A phenylalanine in a loop of the target gives this binding site its character. It lies beside the cysteine that omega-class glutathione transferases use for catalysis, and it offers a greasy, aromatic surface. The target is glutathione S-transferase omega from a gastropod, and the chain shown may be only one domain of it. The binder is a minibinder of 79 residues. Nothing here has been tested at the bench: the structures and the effects on binding are all computed.

Target sequence: CELFLLLGSAFPPLKPGVLRLYSMRFCPFAQRTRLVLAHKNIPFETINIHLLKKPDWFLEKNPNGTVPVLELDNKIIYESTATCEWLDDVYTQNRLQPTDPYVKAWDRILLEYFGKV

Starting binder: MSEEEEEEEEEAMEKLLKEQEEWAEDALDEITDDEEKKREYKRMYRSALDEYLSFKGSISGFLRFLFALQDKFAKFLRQ

A model of the two together, with the target as the first chain:
Amino acid sequence: CELFLLLGSAFPPLKPGVLRLYSMRFCPFAQRTRLVLAHKNIPFETINIHLLKKPDWFLEKNPNGTVPVLELDNKIIYESTATCEWLDDVYTQNRLQPTDPYVKAWDRILLEYFGKV
Amino acid sequence: MSEEEEEEEEEAMEKLLKEQEEWAEDALDEITDDEEKKREYKRMYRSALDEYLSFKGSISGFLRFLFALQDKFAKFLRQ
Repeated sequence: CELFLLLGSAFPPLKPGVLRLYSMRFCPFAQRTRLVLAHKNIPFETINIHLLKKPDWFLEKNPNGTVPVLELDNKIIYESTATCEWLDDVYTQNRLQPTDPYVKAWDRILLEYFGKV
Repeated sequence: MSEEEEEEEEEAMEKLLKEQEEWAEDALDEITDDEEKKREYKRMYRSALDEYLSFKGSISGFLRFLFALQDKFAKFLRQ
């Protein structure tokens, strides 16, 4: 479920137990979080924030004014890497952190290889 | 790892790949009308992906690889 907010829109109320992603459709950092959510089949709702003019209530959730931001009940998590790690820790299905140290080592080797180019 | 678990992991990787490819194509079309630049990016993306898939990395490693491609995507488009 995806909702686009126009300039000046009021805060859409958050239902208890619903995971909400504040996003921008073509933001690569927010896409990291969306990939983790898809991988884990986590139900969530999306609120897309307008790139050029952000609502004041959004700045209260993340003073940096950036996406992604996750909200669940009283919890707010921002910074893309933090959102991904938090999801992997809270939703343990399809665990991303490897349990096999050899697999973990090779994941790092491949990341270093592709990160240099 | 059982045959069933290996097949499930392959399906998960295919799902992530499809999700990322659809997103990237839509994002590229939104950001630029330059068809040559779009073709150049697509060749670079495909080449890197093919090379990664020649290694038998984990699903978590694959996801991290996609994050690295997203960083390169953002840098490429700022040029």

The phenylalanine is the target's F26, with R25, C27 and P28 around it. In the starting model, the binder's W23, on helix 1, covers this loop and hydrogen-bonds to the backbone of R25. L16, E19 and Q20, also on helix 1, run along the target's L35. Helix 2 brings E51, Y52 and F55 to the target's L110, Y113 and F114. Helix 3 lays L63 against L35 and L96, F67 against R32 and C84, and D71 in a salt bridge with R32. This design is the first incumbent, and each mutant is compared with the incumbent of its moment.

### W23→F with E30→I

With W23→F and E30→I, both on helix 1, predicted affinity is lower, and the incumbent stays. F23 still touches F26, C27, P28 and Q31 of the target, but the hydrogen bond from W23 to the backbone of R25 is gone. I30 keeps the contact with F26 that E30 had. A likely reason is that phenylalanine's side chain cannot hydrogen-bond, though the pair leaves the share of E30→I unknown.

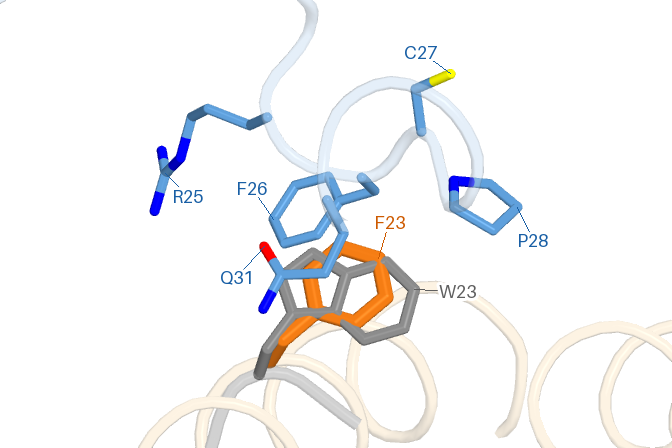
W23→F, with the old side chain in gray, the new one in orange and the target's R25, F26, C27, P28 and Q31 in blue. The close-ups each come from a single predicted structure, whose polar contacts are dashed; the text follows the consensus of the predictions, so the two can differ.

### W23→H with I59→S

W23→H on helix 1 and I59→S at the start of helix 3 leave predicted binding about unchanged, so the incumbent stays. H23 loses the bond to R25 and the contacts with C27 and P28, but keeps F26 and gains a hydrogen bond to the target's Q31. S59 has only a slight contact with H39, where I59 had a fuller one. Perhaps histidine's ability to hydrogen-bond makes up for some of the lost ring surface.

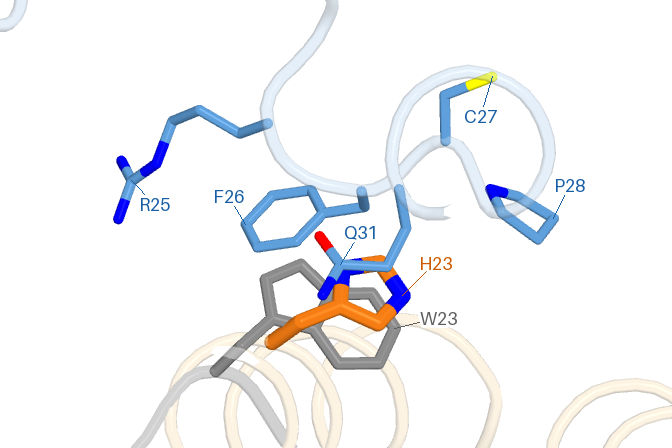
W23→H beside the target's R25, F26, C27, P28 and Q31.

### E51→N with F67→Y

E51→N on helix 2 and F67→Y on helix 3 are together predicted to be harmful, and the incumbent is kept. E51 hydrogen-bonds to the target's Y113 and touches F114; N51 keeps only F114. Y67 stays against R32 and C84, adds V36, and its backbone now bonds to R32. The shorter, uncharged asparagine may cost the Y113 bond, while tyrosine brings a polar group to a largely nonpolar spot. The model does not separate the two.

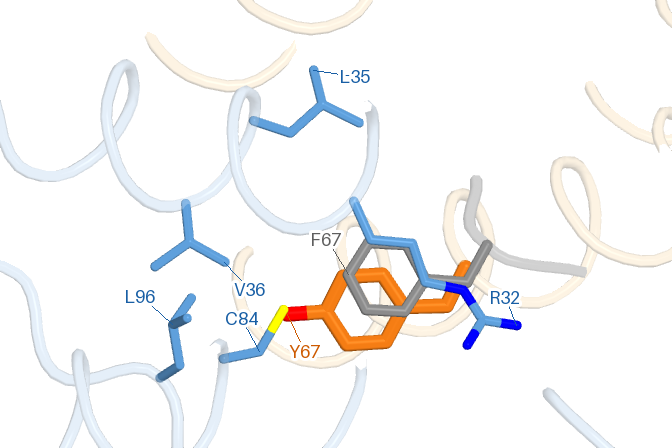
F67→Y beside the target's R32, L35, V36, C84 and L96.

### A68→R with A74→M

A68→R and A74→M, both on helix 3, raise computed binding. A68 has no lasting contact with the target, whereas R68 lies against L111. A74 only grazes P28, and M74 covers it more fully. Longer side chains probably help by reaching surface that alanine leaves bare, though either edit could be doing most of the work. This mutant becomes the incumbent, so R68 and M74 are carried forward.

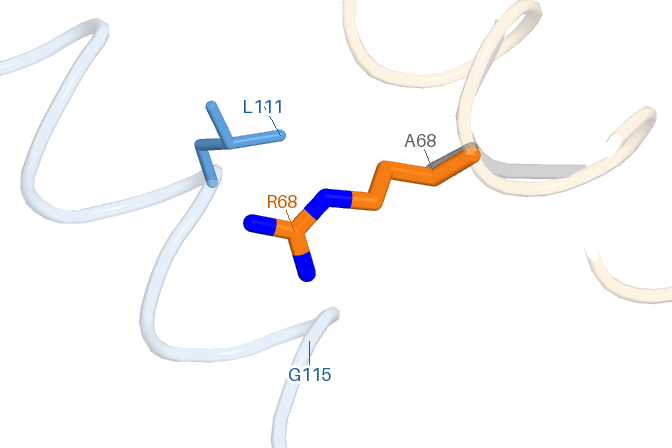
A68→R beside the target's L111 and G115.

### E51→N with Y52→F

In the mutant with E51→N and Y52→F, neighbors on helix 2, the modelled interaction gets weaker, and the incumbent stays. N51 again lacks the hydrogen bond and contact with the target's Y113. F52 keeps both of Y52's partners, L110 and F114. The visible loss is therefore at position 51, where asparagine's shorter side chain may be to blame, but a cost from Y52→F cannot be excluded.

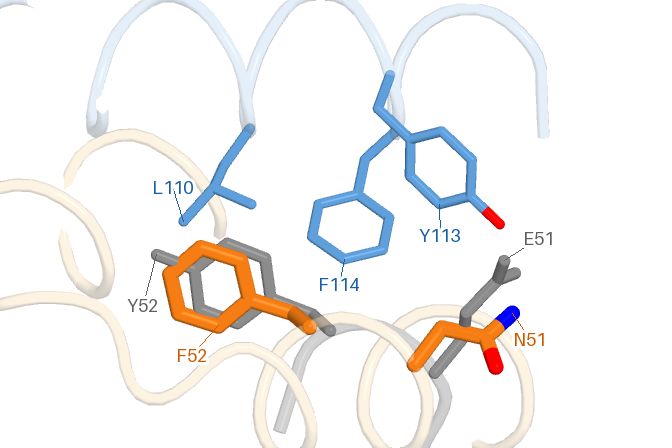
E51→N and Y52→F beside the target's L110, Y113 and F114.

### D33→E with S60→N

D33→E, in a loop, and S60→N, on helix 3, are predicted to be helpful as a pair. Position 33 has no lasting target contact before or after. S60 hydrogen-bonds to the backbone of L96 and to D107; N60 gives up both bonds in this model and instead rests against L96 and P98. K15 also loses its bond to N41. These contacts do not explain the gain. E33 and N60 join the incumbent.

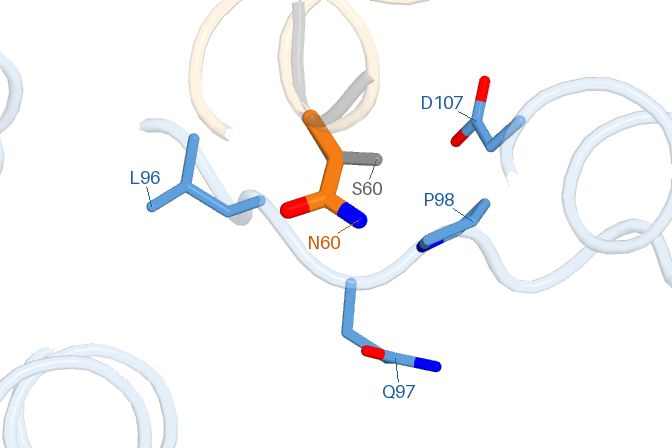
S60→N beside the target's L96, Q97, P98 and D107.

### A27→N with L63→A

With A27→N on helix 1 and L63→A on helix 3, predicted affinity is far lower, and the incumbent stays. A27 sits against the target's F26, and L63 fills the space between L35 and L96. In the mutant, neither new side chain is placed with confidence. Asparagine is polar where F26 is greasy, and alanine is much smaller than leucine, so both edits plausibly hurt.

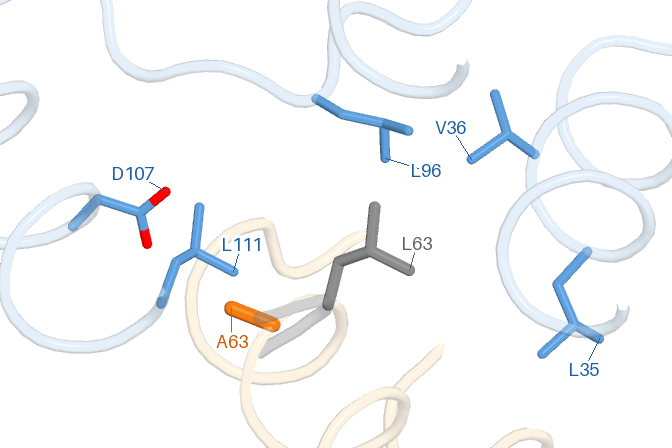
L63→A beside the target's L35, V36, L96, D107 and L111.

### E19→I with I59→V

Predicted binding is improved by E19→I on helix 1 together with I59→V on helix 3. Both E19 and I19 touch the target's L35, but isoleucine is nonpolar like its partner, which is a likely source of the gain. V59 makes only slight contact with H39 and L96. Elsewhere, K15 regains its bond to N41, and R68 now bonds to the backbone of L111. I19 and V59 enter the incumbent, with their separate shares unknown.

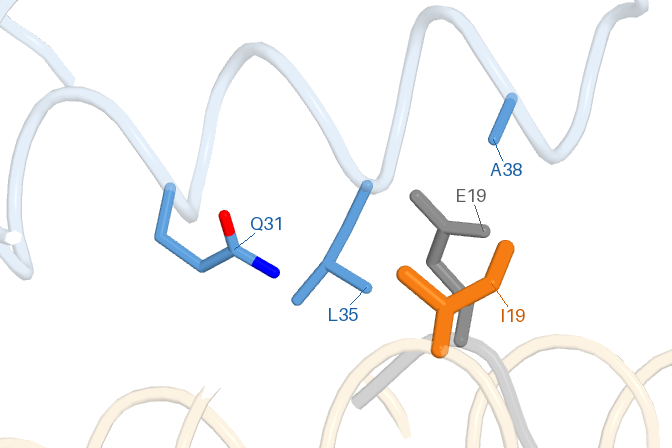
E19→I beside the target's Q31, L35 and A38.

### V59→P with F67→H

V59→P and F67→H, both on helix 3, send computed binding far down, and the incumbent stays. F67 lies against the target's R32 and C84. H67 keeps R32, adding a hydrogen bond to its backbone, but leaves C84. P59 just grazes H39, and R68 loses L111. Histidine's greater polarity may suit this spot poorly, but proline also restricts the backbone, so the blame cannot be divided.

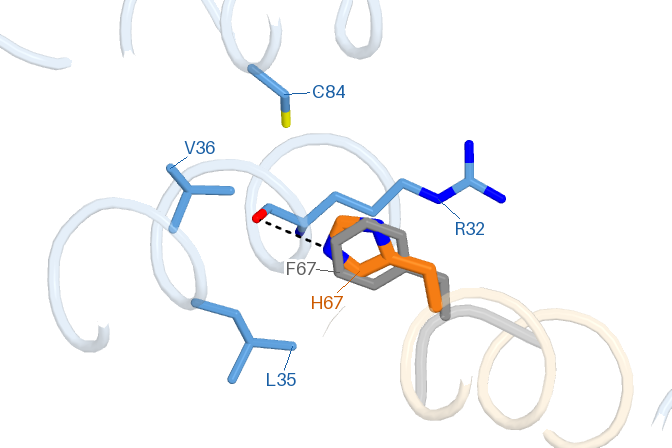
F67→H beside the target's R32, L35, V36 and C84.

### A12→I with F67→I

A12→I on helix 1 and F67→I on helix 3 are predicted to be very harmful, so the incumbent is unchanged. I12 gains a fuller contact with the target's H39. I67 still meets R32 but no longer C84. I19 loses L35, N60 loses its hydrogen bond to D107, and R68 loses L111. Isoleucine lacks the aromatic ring of phenylalanine, which may matter beside R32, though the wider losses could also stem from A12→I.

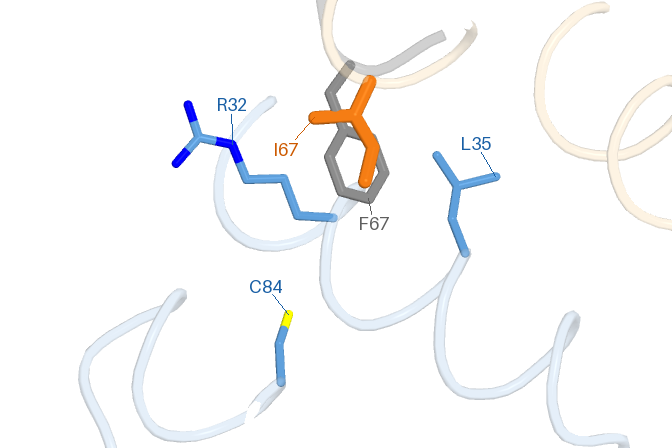
F67→I beside the target's R32, L35 and C84.

### F65→M with Q70→D

For F65→M and Q70→D, both on helix 3, the modelled interaction is weaker, and the incumbent stays. M65 keeps the contact with the target's F114. Q70 touches P28 and Q31, while D70 has no lasting contact. Aspartate's shorter side chain probably fails to reach, which makes position 70 the more visible loss without clearing position 65.

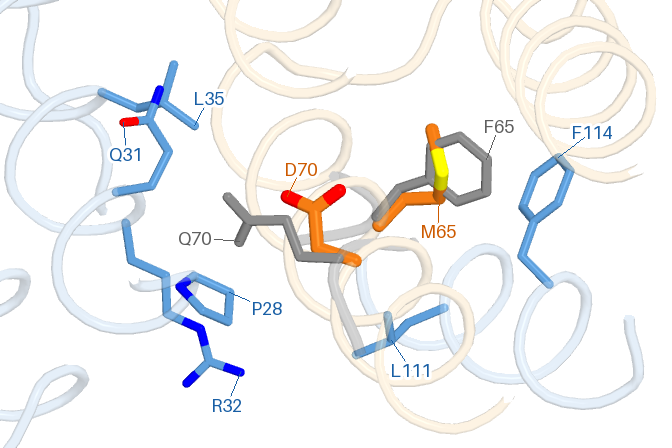
Q70→D and F65→M beside the target's P28, Q31, R32, L35, L111 and F114.

### Q70→E with M74→L

Q70→E and M74→L, again on helix 3, are about harmless by prediction, and the incumbent stays. E70 holds on to P28 but not Q31, and L74 covers P28 as M74 does. R68 loses its bond to the backbone of L111 at no visible cost. Glutamate is about as long as glutamine, which may be why it still reaches the target.

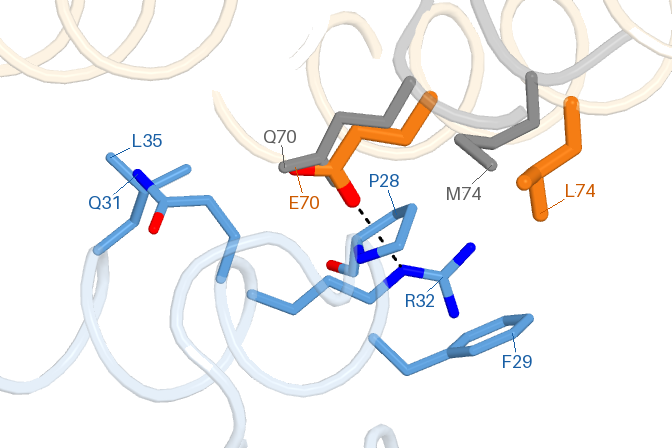
Q70→E and M74→L beside the target's P28, F29, Q31, R32 and L35.

### E51→V with G61→D

E51→V on helix 2 and G61→D on helix 3 leave predicted affinity far lower, and the incumbent stays. V51 loses every lasting contact, including the hydrogen bond to the target's Y113. Y52 lets go of L110, and F55 of Y113 and F114. D61 comes close to D107, and two negative charges repel, although R64 gains a salt bridge with D107. Either edit could account for much of the damage.

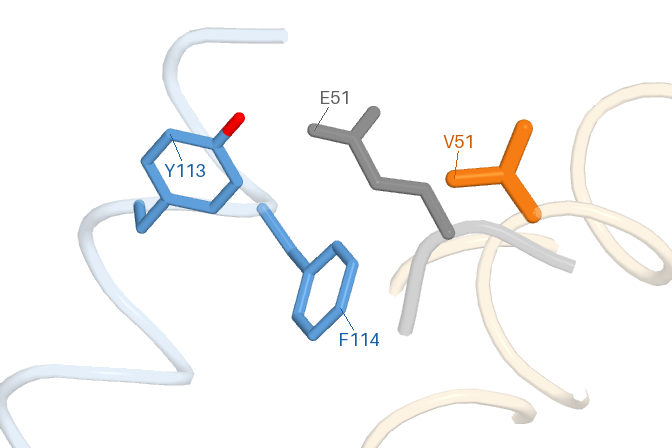
E51→V beside the target's Y113 and F114.

### F65→T with K72→P

F65→T and K72→P, both on helix 3, reduce predicted binding, and the incumbent remains. T65 still touches the target's F114. K72 rests against V117, a contact P72 lacks, while F73 gains P28. Proline fits poorly in the middle of a helix, so K72→P is a reasonable suspect, but the smaller, more polar threonine may contribute.

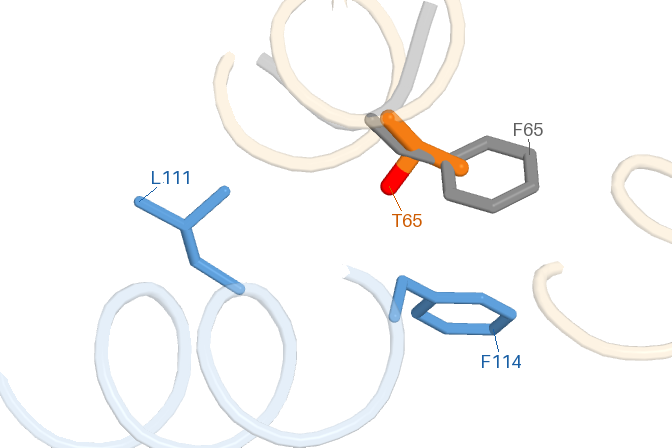
F65→T beside the target's L111 and F114.

### A27→V with F65→L

A27→V on helix 1 and F65→L on helix 3 make the modelled interaction stronger. V27 still meets the target's F26, and L65 still meets F114. Around them, Q70 gains hydrogen bonds to R32 and to the backbone of P28, and F67 trades C84 for L35. D26 loses F26, and K72 loses V117. Valine offers F26 more nonpolar surface than alanine, a possible part of the gain. V27 and L65 are carried forward in the new incumbent.

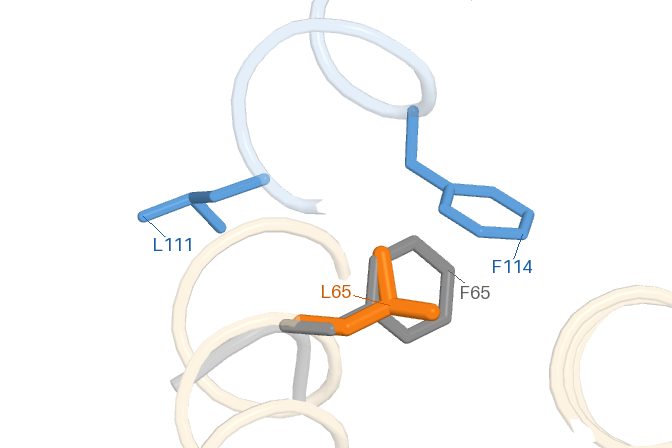
F65→L beside the target's L111 and F114.

### I19→S with L63→W

With I19→S on helix 1 and L63→W on helix 3, computed binding falls far, and the incumbent stays. I19 and L63 both press on the target's L35, and L63 also reaches L96. Neither S19 nor W63 settles into a trustworthy position in the model. Serine is small and polar and tryptophan much bulkier than leucine, so each may spoil this nonpolar patch.

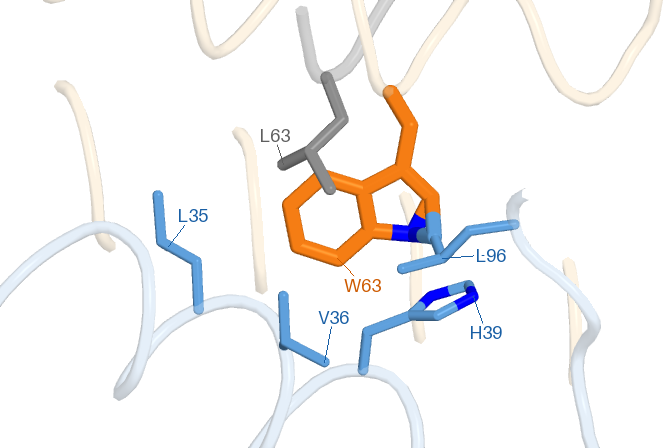
L63→W beside the target's L35, V36, H39 and L96.

### Y52→F with E51→N

Y52→F and E51→N, tried earlier in an older incumbent, are predicted to be harmful here too, and the incumbent stays. N51 again loses the target's Y113. F52 now keeps L110 but not F114, F55 loses Y113, and N60 loses its bond to D107. R64 also comes near R108, another positive charge. The lost Y113 bond recurs in both backgrounds, but the edits still come as a pair.

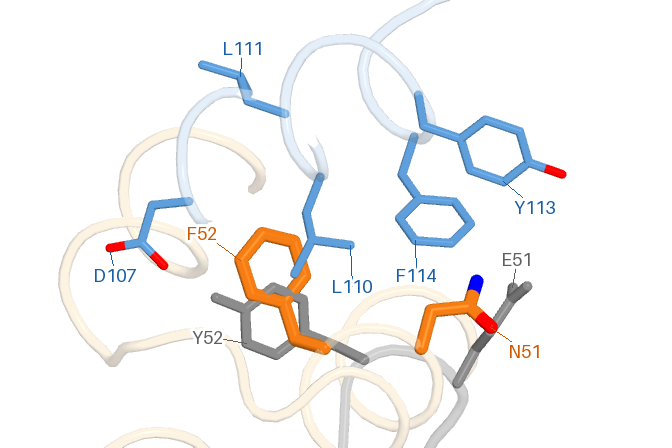
Y52→F and E51→N beside the target's D107, L110, L111, Y113 and F114.

### L16→Y with L65→M

L16→Y on helix 1 and L65→M on helix 3 are followed by a large drop in predicted affinity, and the incumbent stays. L16 lies on the target's L35; Y16 leaves it for H39, making hydrogen bonds to its side chain and backbone. L63 also loses L35, and K15 loses N41. M65 keeps F114. The larger, more polar tyrosine may disturb the nonpolar contact at L35, and the new bonds do not appear to repay it.

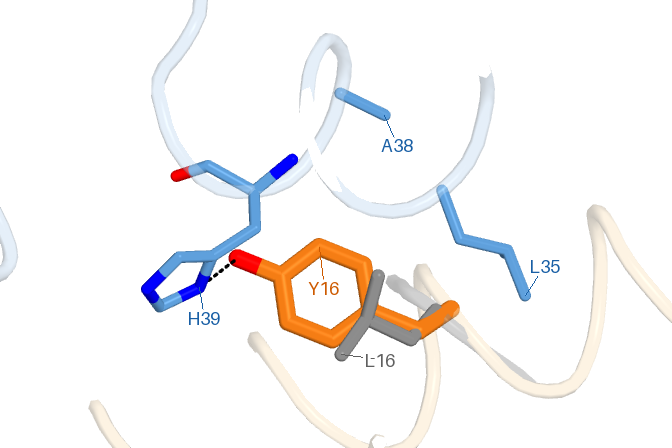
L16→Y beside the target's L35, A38 and H39.

### Y52→F with F55→A

Y52→F and F55→A, both on helix 2, weaken the modelled interaction, and the incumbent stays. F52 keeps L110 and F114. F55 touches L110, Y113 and F114, but A55 keeps only L110, and E51 loses Y113 as well. Alanine is probably too small to cover this aromatic patch, though Y52→F may add to the loss.

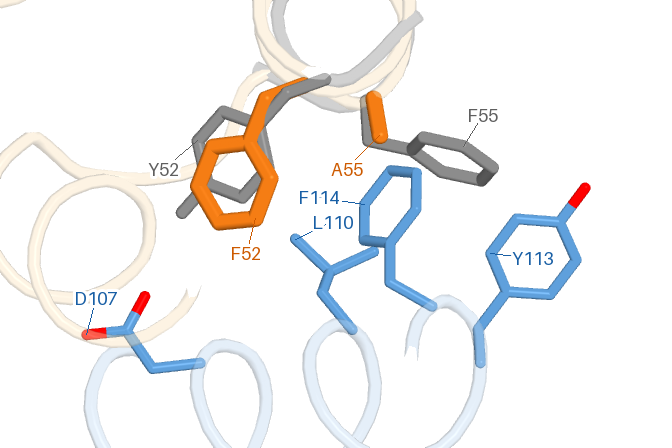
Y52→F and F55→A beside the target's D107, L110, Y113 and F114.

### The final design

The last incumbent is the best design overall, with predicted binding far better than the starting design's. It carries E19→I, A27→V, D33→E, I59→V, S60→N, F65→L, A68→R and A74→M.

Final binder: MSEEEEEEEEEAMEKLLKIQEEWAEDVLDEITEDEEKKREYKRMYRSALDEYLSFKGSVNGFLRLLFRLQDKFMKFLRQ

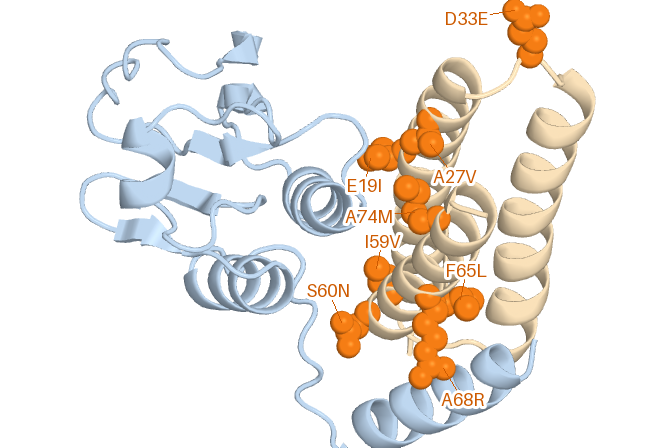
The whole final complex, with the target in pale blue, the binder in pale orange and the side chains that differ from the start as orange spheres.

### What this target wants from a binder

The predictions favor a nonpolar strip against the target's L35 and L96. Leucine at 16 and 63 and isoleucine at 19 serve it, while the mutants with tyrosine at 16, alanine or tryptophan at 63, or serine at 19 all fall far. Each of those carries a second edit, so the lesson is strong for the strip and softer for any one residue.

At F26, they favor an aromatic side chain at 23 that can also hydrogen-bond. Tryptophan is the safe choice, and histidine came out level in its pair. A small nonpolar residue suits 27, where asparagine appears in a much weaker mutant.

Around Y113 and F114, keep E51, Y52 and F55. Every mutant that replaces E51 loses the Y113 bond and is predicted to be weaker. Y52→F also appears only in weaker mutants, but never alone, and its contacts do not show why. Leucine at 65 is in the best design, yet every residue tried there touches F114, so contact alone does not explain the preference.

Near R32, phenylalanine at 67 is favored over tyrosine, histidine and isoleucine, again only in pairs. Position 70 needs a side chain long enough to reach P28, as glutamine and glutamate are and aspartate is not. Long side chains at 68 and 74 add cover over L111 and P28.

What to avoid follows from the same models: polar or badly sized residues in the L35 strip, proline within helix 3, and new negative charge beside D107. The last two rest on paired edits and deserve the most doubt.